Q: What is the target, and where does the binder sit on it?

A: It is a cupin type-2 domain-containing protein from Enterobacterales. The binder, an antibody Fv, is modelled against a site made mostly of loops. All structures and binding effects here are computed predictions, not measurements.

Q: Here are the sequences, numbered sequentially along each chain rather than by an antibody scheme.

Target: MSQMTALRKVKNLKQEFDLIKEVWSPKVITQTNEYKIIILLADGDFIWHTHKDEDKVFMVIEGELRIDFKDDHVIIKQGEFFVVPKGEESKPSSKELTKLLLIEPIVTNSGQ

Starting antibody: VH: QITLKESGPTLVKPTQTLTLTCTVSGFSLSYYAIHWIRQPPGKALEWLGVIYIKGEKDYNAAFMSRLTITKDNSKNQVVLTMNNMDPVDTATYYCARTYGGGYGFVYWGQGTLVTVSS VL: DIQMTQSPSSLSASVGDRVTITCKASQDISNKLAWYQQKPGKAPKLLIYDAILLDTGVPDRFSGSGYGTDFTFTISSLQPEDIATYFCQQDSNYPWTFGQGTKLEIK

A model of the two together, with the target as the first chain:
Amino acid sequence: MSQMTALRKVKNLKQEFDLIKEVWSPKVITQTNEYKIIILLADGDFIWHTHKDEDKVFMVIEGELRIDFKDDHVIIKQGEFFVVPKGEESKPSSKELTKLLLIEPIVTNSGQ
Amino acid sequence: QITLKESGPTLVKPTQTLTLTCTVSGFSLSYYAIHWIRQPPGKALEWLGVIYIKGEKDYNAAFMSRLTITKDNSKNQVVLTMNNMDPVDTATYYCARTYGGGYGFVYWGQGTLVTVSS
Amino acid sequence: DIQMTQSPSSLSASVGDRVTITCKASQDISNKLAWYQQKPGKAPKLLIYDAILLDTGVPDRFSGSGYGTDFTFTISSLQPEDIATYFCQQDSNYPWTFGQGTKLEIK
């Protein structure tokens, strides 16, 4: 078996979600030269936070996500996605266990 | 209402095994990791370890030879076992939870003082 | 292990004073620092996470700053209810480690 075979592996989201150690703990499941594909389990309230350098795509695979901003909110249902702009303070939350797929650029010069 | 509560013996003799139970409410152990932290009287807090949703653990190397953390999700319980107790292990023991993956310990139990003496 | 060194170990100030406490990490922890308040006989209460962000419901007289190894916690105008021990904690690397605390008293 070569390293090329391991790198060209189909990812199964159900299997990848089963490996997550706790909610609100992001797991990079693959990346390209330019983007990370991340999965996350959500339940309850997360923290207010800001992504300074990158937009972040939130896609709901299962469940429903609320994202609060200072003056508004959005509700993202299963099969929907939303882009949180860089520099916006936001607080994600859910009323039930929610499976998320995130897409964000690789920031090679940040202290991420 | 998210709560954590430690229970178990308050007095243990040297060389004995300590067993403490953390009972949680208002959230599921299938979703959140639980940490154990202790505070010797008048001293800094010491992180002991964590048990994750699937039962994986990380232990502080200073304690790992005598420390075991287990859980029973159906009972909402996390159990700390520490072997070979010594008077220096006298401390208040806490279970605690973060928001998830870090960002500080937002939820703490009230703590239980365990005294180790002959 | 990452050592967290706080300064000062104790502090006495008057109501309305600005209070500053420092915390130094033995190696770079980026912004992975939390600040706690602990009153006698009580569990710690989270005040600040990620060095600068206030936890929900924490009054805005509390603030944090710093990045890397040197961190500062500030109470802009000390109130009587702020009598407590304050300490920092890093969550960059296991084992997560805590400062020894600063006991704050009001004159």
């Amino acid at each position: 078996m070569s390293q090329m075979t391991a790198l060209r592996k189909v990812k199964n989201l159900k299997q990848e979600f089963d490996l997550i150690k706790e909610v609100w703990s992001p797991k990079v499941i693959t990346q390209t030269n330019e983007y990370k594909i991340i999965i996350l389990l959500a339940d309850g309230d997360f923290i207010w936070h800001t992504h300074k350098d990158e937009d972040k795509v939130f896609m709901v695979i299962e469940g429903e996500l609320r994202i609060d901003f200072k003056d508004d909110h959005v509700i993202i249902k299963q099969g929907e996605f939303f882009v949180v702009p860089k520099g916006e303070e936001s607080k994600p939350s859910s009323k039930e266990l929610t499976k998320l797929l995130l897409i964000e650029p690789i920031v090679t010069n940040s202290g991420q | 209402q998210i709560t954590l509560k430690e229970s178990g013996p308050t007095l243990v003799k040297p060389t004995q095994t300590l067993t403490l139970t953390c009972t949680v409410s208002g959230f599921s152990l299938s979703y959140y990791a639980i940490h154990w932290i202790r505070q010797p009287p008048g001293k800094a807090l010491e992180w002991l370890g964590v048990i994750y949703i699937k039962g994986e653990k990380d232990y502080n190397a200073a304690f790992m030879s005598r420390l075991t953390i287990t859980k029973d999700n159906s009972k909402n319980q996390v159990v700390l076992t520490m072997n070979n107790m010594d008077p220096v292990d006298t401390a208040t023991y806490y279970c605690a939870r973060t928001y998830g993956g870090g960002y500080g310990f937002v939820y703490w139990g009230q703590g239980t003082l365990v005294t180790v003496s002959s | 292990d990452i050592q967290m060194t706080q300064s000062p170990s104790s502090l006495s100030a008057s109501v309305g004073d600005r209070v500053t406490i420092t915390c130094k990490a033995s190696q770079d922890i980026s912004n992975k620092l939390a600040w706690y308040q602990q009153k006698p006989g009580k569990a710690p209460k989270l005040l600040i996470y990620d060095a600068i962000l206030l936890d929900t419901g924490v009054p805005d007289r509390f603030s944090g700053s710093g990045y890397g190894t040197d961190f500062t916690f500030t109470i802009s105008s000390l109130q009587p209810e702020d009598i407590a021990t304050y300490f920092c904690q890093q969550d960059s690397n296991y084992p997560w480690t805590f400062g020894q605390g600063t006991k704050l008293e009001i004159k």

How do they meet?

A: Heavy CDR-H1 and CDR-H2 lie against target K21, E22 and V23, with CDR-H1 also reaching D43 and L97. CDR-H3 touches target E22, F46 and I47, while light Y49 meets target I47 and W48.

Q: Call the best design at each point the parent sequence. Is heavy G104I a predicted improvement or a regression?

A: A regression. This CDR-H3 glycine has no steady target contact, and the mutant cannot be placed reliably, so contacts do not explain the loss.

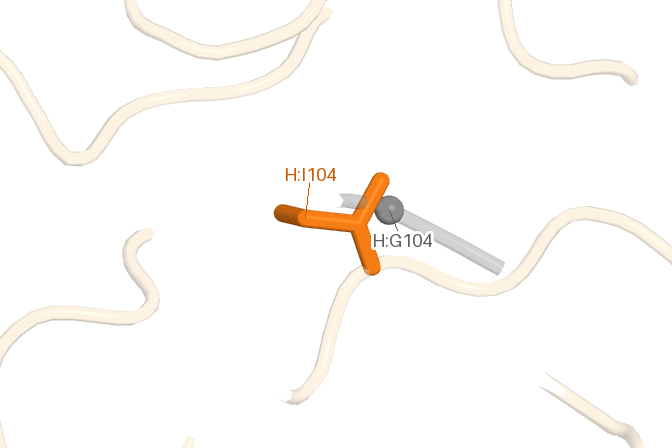
Heavy G104I is laid onto the parent's pose, old side chain gray and new orange, with no target residue (blue in close-ups) near enough to draw. Throughout, dashed lines are the polar contacts of just the one model drawn; only those that persist from model to model count as bonds in the text.

Q: Is the antibody predicted to bind better with light Y94L?

A: No, about the same. Neither tyrosine nor leucine at this CDR-L3 position engages the target steadily, which probably makes the ring dispensable. The parent sequence keeps Y94.

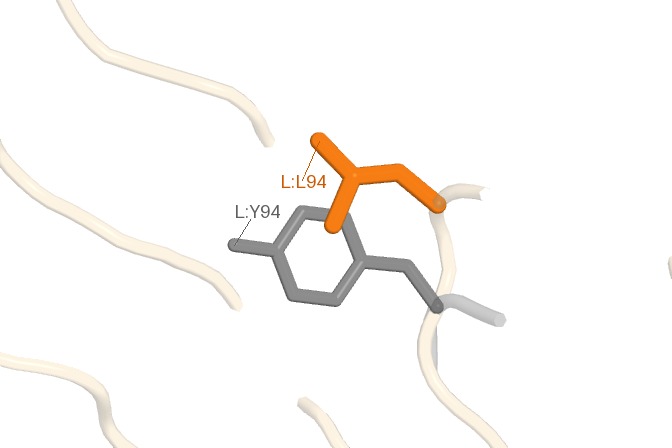
Light Y94L is shown with no target residue close enough to draw.

Q: Would heavy I53L be expected to raise or lower binding?

A: Lower it, most likely. In CDR-H2, I53 rests against target K21 and E22 and shares a backbone hydrogen bond with K21. The mutant's pose is uncertain. Leucine is similarly hydrophobic, so isoleucine's branching near the backbone may be what fits here.

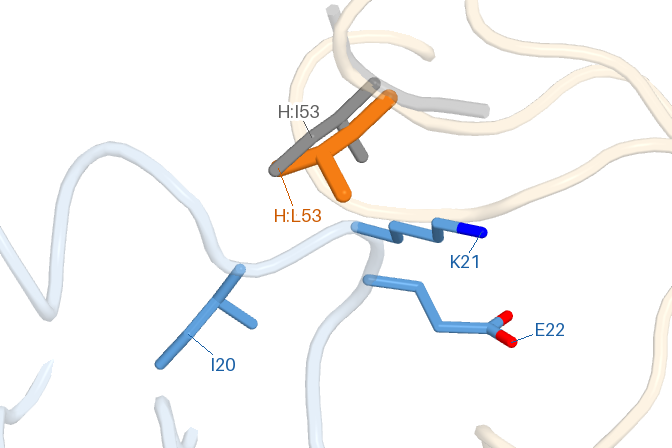
Heavy I53L is shown beside target I20, K21 and E22.

Q: Is the heavy G101Y mutant expected to bind less well than the parent sequence?

A: Yes, weaker binding is predicted. This CDR-H3 glycine hydrogen-bonds to target E22 through its backbone. No dependable pose emerges with tyrosine, whose ring may obstruct that close approach.

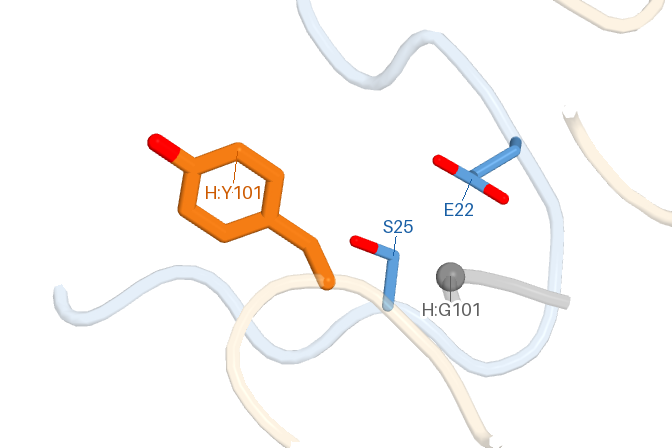
Heavy G101Y is shown with target E22 and S25.

Q: What's the predicted verdict on heavy G102V together with heavy G104I?

A: Favorable: stronger predicted binding, and this becomes the parent sequence. Neither CDR-H3 glycine has a steady contact, but V102 packs against target F46, a good hydrophobic match. I104 still makes none. Heavy G101 trades its hydrogen bond to target E22 for one to the V23 backbone. Heavy A33 loses its hold on E22, while heavy Y52 gains packing there and heavy Y99 reaches F46. Since G104I alone is worse, the valine probably drives the gain, though it is never tried without I104.

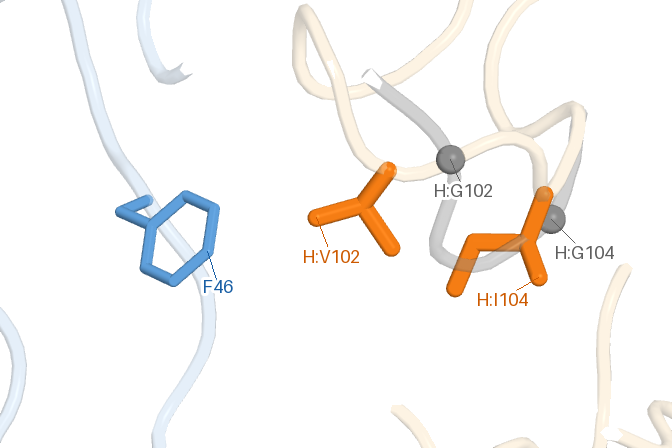
Heavy G102V and G104I are shown with target F46.

Q: Is heavy Y99R worth pursuing for binding?

A: No, it is predicted to bind far worse. The CDR-H3 tyrosine lies against target F46 and I47. The mutant has no reliable pose, but a flexible, charged arginine is plausibly a poor substitute for a ring on that nonpolar patch.

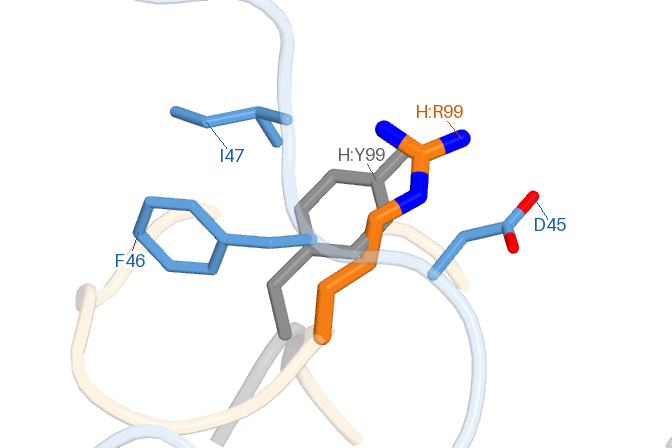
Heavy Y99R is shown with target D45, F46 and I47.

Q: Is heavy T98R with heavy Y99V an improvement or a regression?

A: A large predicted regression. In CDR-H3, T98 only grazes target E22, while Y99 covers F46 and I47. The mutant's contacts are uncertain. Valine may be too short for the patch, or arginine too bulky for its place, and the effects cannot be separated.

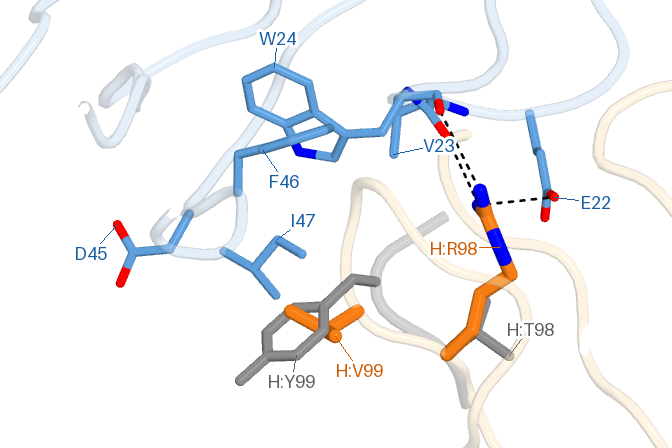
Heavy T98R and Y99V are shown with target E22 to W24 and D45 to I47.

Q: Does the modelled antibody bind better with heavy G100L?

A: No, far worse. This CDR-H3 glycine brushes target E22, V23 and W24, and the mutant finds no convincing placement. There may be no room for a side chain, or the loop may need a bend that glycine permits.

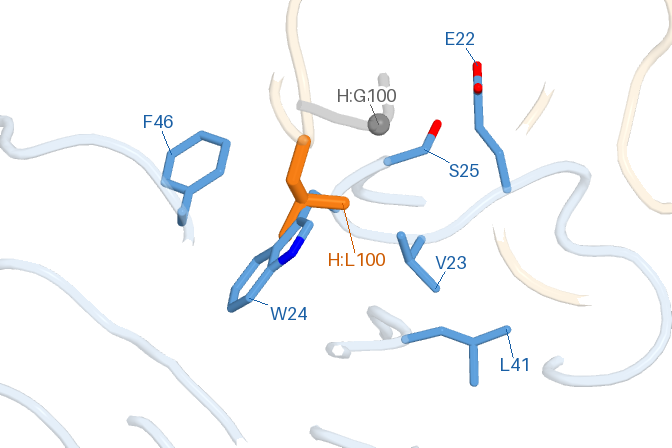
Heavy G100L is laid onto the parent's pose among target E22 to S25, L41 and F46.

Q: Would heavy S30T plus heavy V106P be expected to raise or lower binding?

A: Neither; predicted binding stays about the same. Position 30 in CDR-H1 and position 106 in CDR-H3 lack steady target contacts before and after. Heavy Y99 slips off target F46 at no evident cost. Neither substitution is kept.

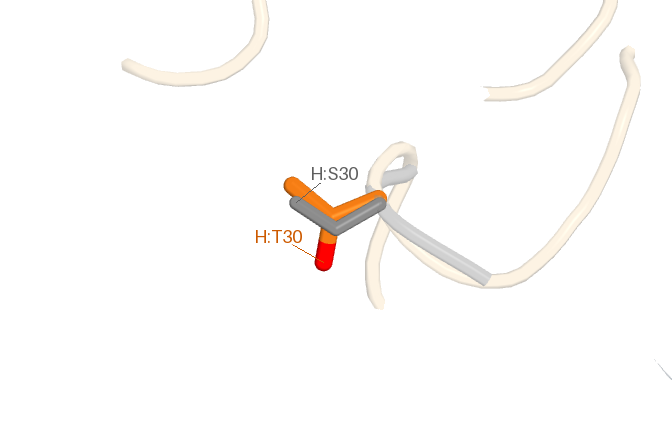
Heavy S30T is shown with no target residue close enough to draw.

Q: Is the light Y49T mutant expected to bind less well?

A: Yes, weaker binding is predicted. Although a framework residue, Y49 leans on target I47 and hydrogen-bonds to the W48 backbone. The mutant's pose is unresolved, but threonine is probably too short to do both jobs, despite having a hydroxyl.

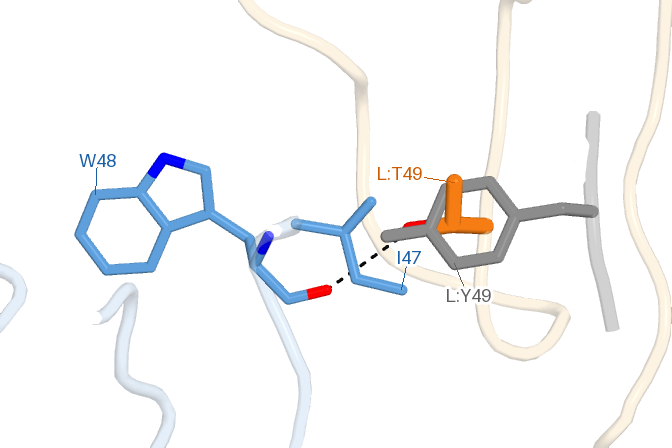
Light Y49T is shown with target I47 and W48.

Q: What's the computed verdict on heavy Y103R?

A: Unfavorable: weaker binding is predicted. In the parent sequence, this CDR-H3 tyrosine hydrogen-bonds to target E22. Arginine could in principle form a salt bridge there, but no trustworthy pose supports one. Tyrosine's shape and reach may matter more than an opposite charge.

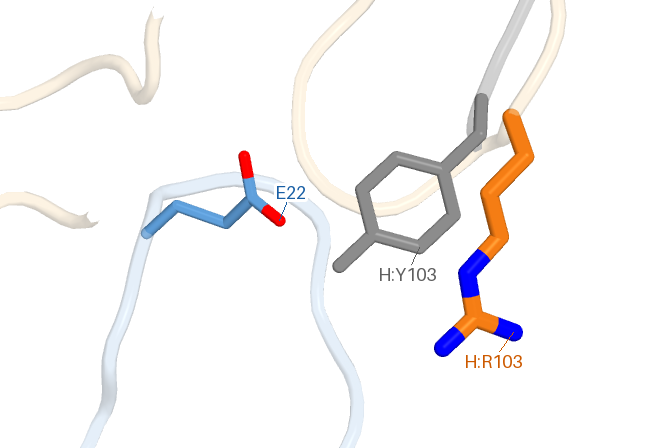
Heavy Y103R is shown with target E22.

Q: Is light L53Y worth pursuing?

A: Yes, it is predicted to bind better, and it joins the parent sequence. The CDR-L2 leucine has no steady contact, whereas tyrosine packs against target W48, H49 and E89 and hydrogen-bonds to T50. A longer ring with a polar tip seems to suit this partly aromatic, partly polar surface. Elsewhere, heavy Y32 gains a hydrogen bond to target D43, heavy V102 reaches I47, and heavy Y99 loses contact with F46.

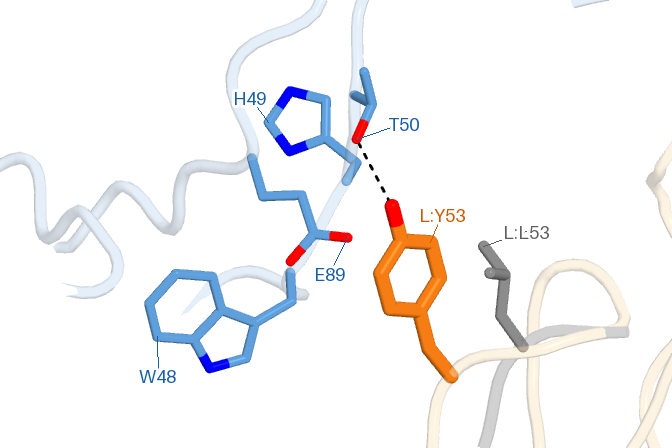
Light L53Y is shown with target W48, H49, T50 and E89.

Q: Is heavy Y32W with light I52S an improvement or a regression?

A: A predicted improvement, and both are carried forward. In CDR-H1, Y32 touches target V23 and hydrogen-bonds to D43, including its backbone. Tryptophan gives up the backbone bond, keeps the other contacts, and adds packing against target W24 and D43. Heavy Y99 regains target F46, and heavy Y103 settles against E22. Light position 52, in CDR-L2, makes no steady contact either way. The broader ring is a plausible explanation, but no mutant isolates either substitution.

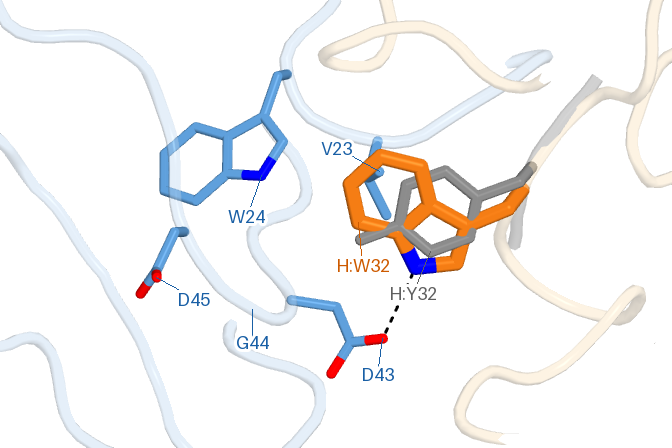
Heavy Y32W is shown with target V23, W24 and D43 to D45.

Q: Is binding predicted to be better with heavy Y52H and heavy I53D?

A: No, far worse. Both CDR-H2 residues pack against target K21 and E22, and I53 also bonds to the K21 backbone. The mutant cannot be positioned with confidence. Lysine and glutamate have nonpolar stems, which these more polar replacements may cover poorly, and aspartate may also repel E22.

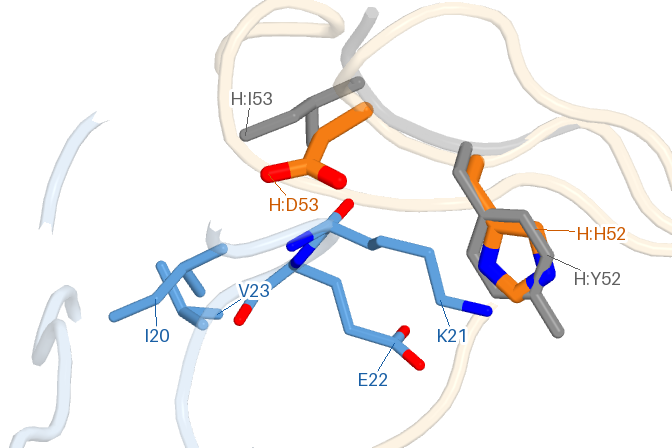
Heavy Y52H and I53D are laid onto the parent's pose beside target I20 to V23.

Q: Would heavy Y52N with heavy Y103R be expected to raise or lower binding?

A: Lower it, most likely by a lot. Y52 lies against target K21 and E22, while Y103 both touches and hydrogen-bonds to E22. The new contacts are unclear. Y103R alone is already predicted to weaken an earlier parent sequence, and removing both rings may strip much of the packing around E22.

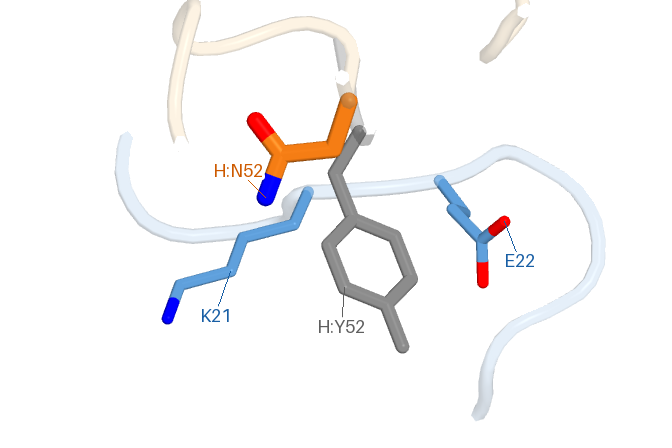
Heavy Y52N is shown with target K21 and E22.

Q: Which design comes out best overall?

A: The one with heavy Y32W, G102V and G104I and light I52S and L53Y. It is predicted to bind far better than the starting antibody, and its interface is modelled confidently.

Final sequence: VH: QITLKESGPTLVKPTQTLTLTCTVSGFSLSYWAIHWIRQPPGKALEWLGVIYIKGEKDYNAAFMSRLTITKDNSKNQVVLTMNNMDPVDTATYYCARTYGGVYIFVYWGQGTLVTVSS VL: DIQMTQSPSSLSASVGDRVTITCKASQDISNKLAWYQQKPGKAPKLLIYDASYLDTGVPDRFSGSGYGTDFTFTISSLQPEDIATYFCQQDSNYPWTFGQGTKLEIK

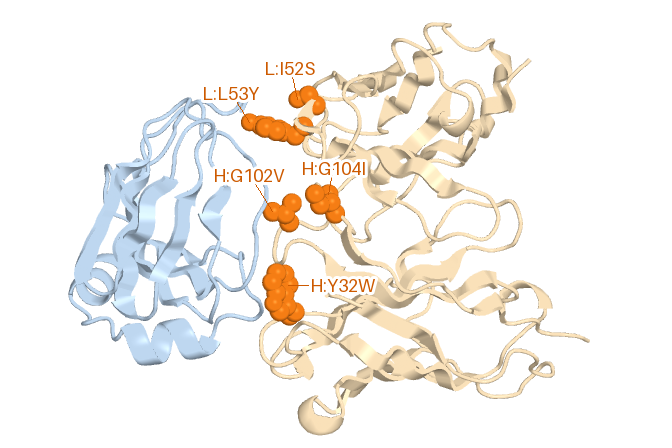
The whole final complex shows the target in pale blue, the binder in pale orange, and side chains that differ from the start as orange spheres.

Q: What does this target want from a binder?

A: Around target K21 to W24, the predictions favor aromatic and hydrophobic cover: tyrosines at heavy 52 and 103, isoleucine at heavy 53, and probably tryptophan at heavy 32, which also reaches target D43. They favor glycine at heavy 100 and 101, with G101 bonding backbone to backbone with target V23 and W24 in the final model.

On target F46 and I47, they favor a ring at heavy 99 and a small hydrophobic residue, valine, at heavy 102. Tyrosines at light 49 and 53 combine packing with hydrogen bonds along target I47 to T50 and at E89.

They disfavor bulk at heavy 100 or 101, arginine at heavy 99 or 103, shortening light Y49, and even leucine at heavy 53. Smaller polar residues at heavy 52 also look unfavorable, though they appear only alongside other substitutions.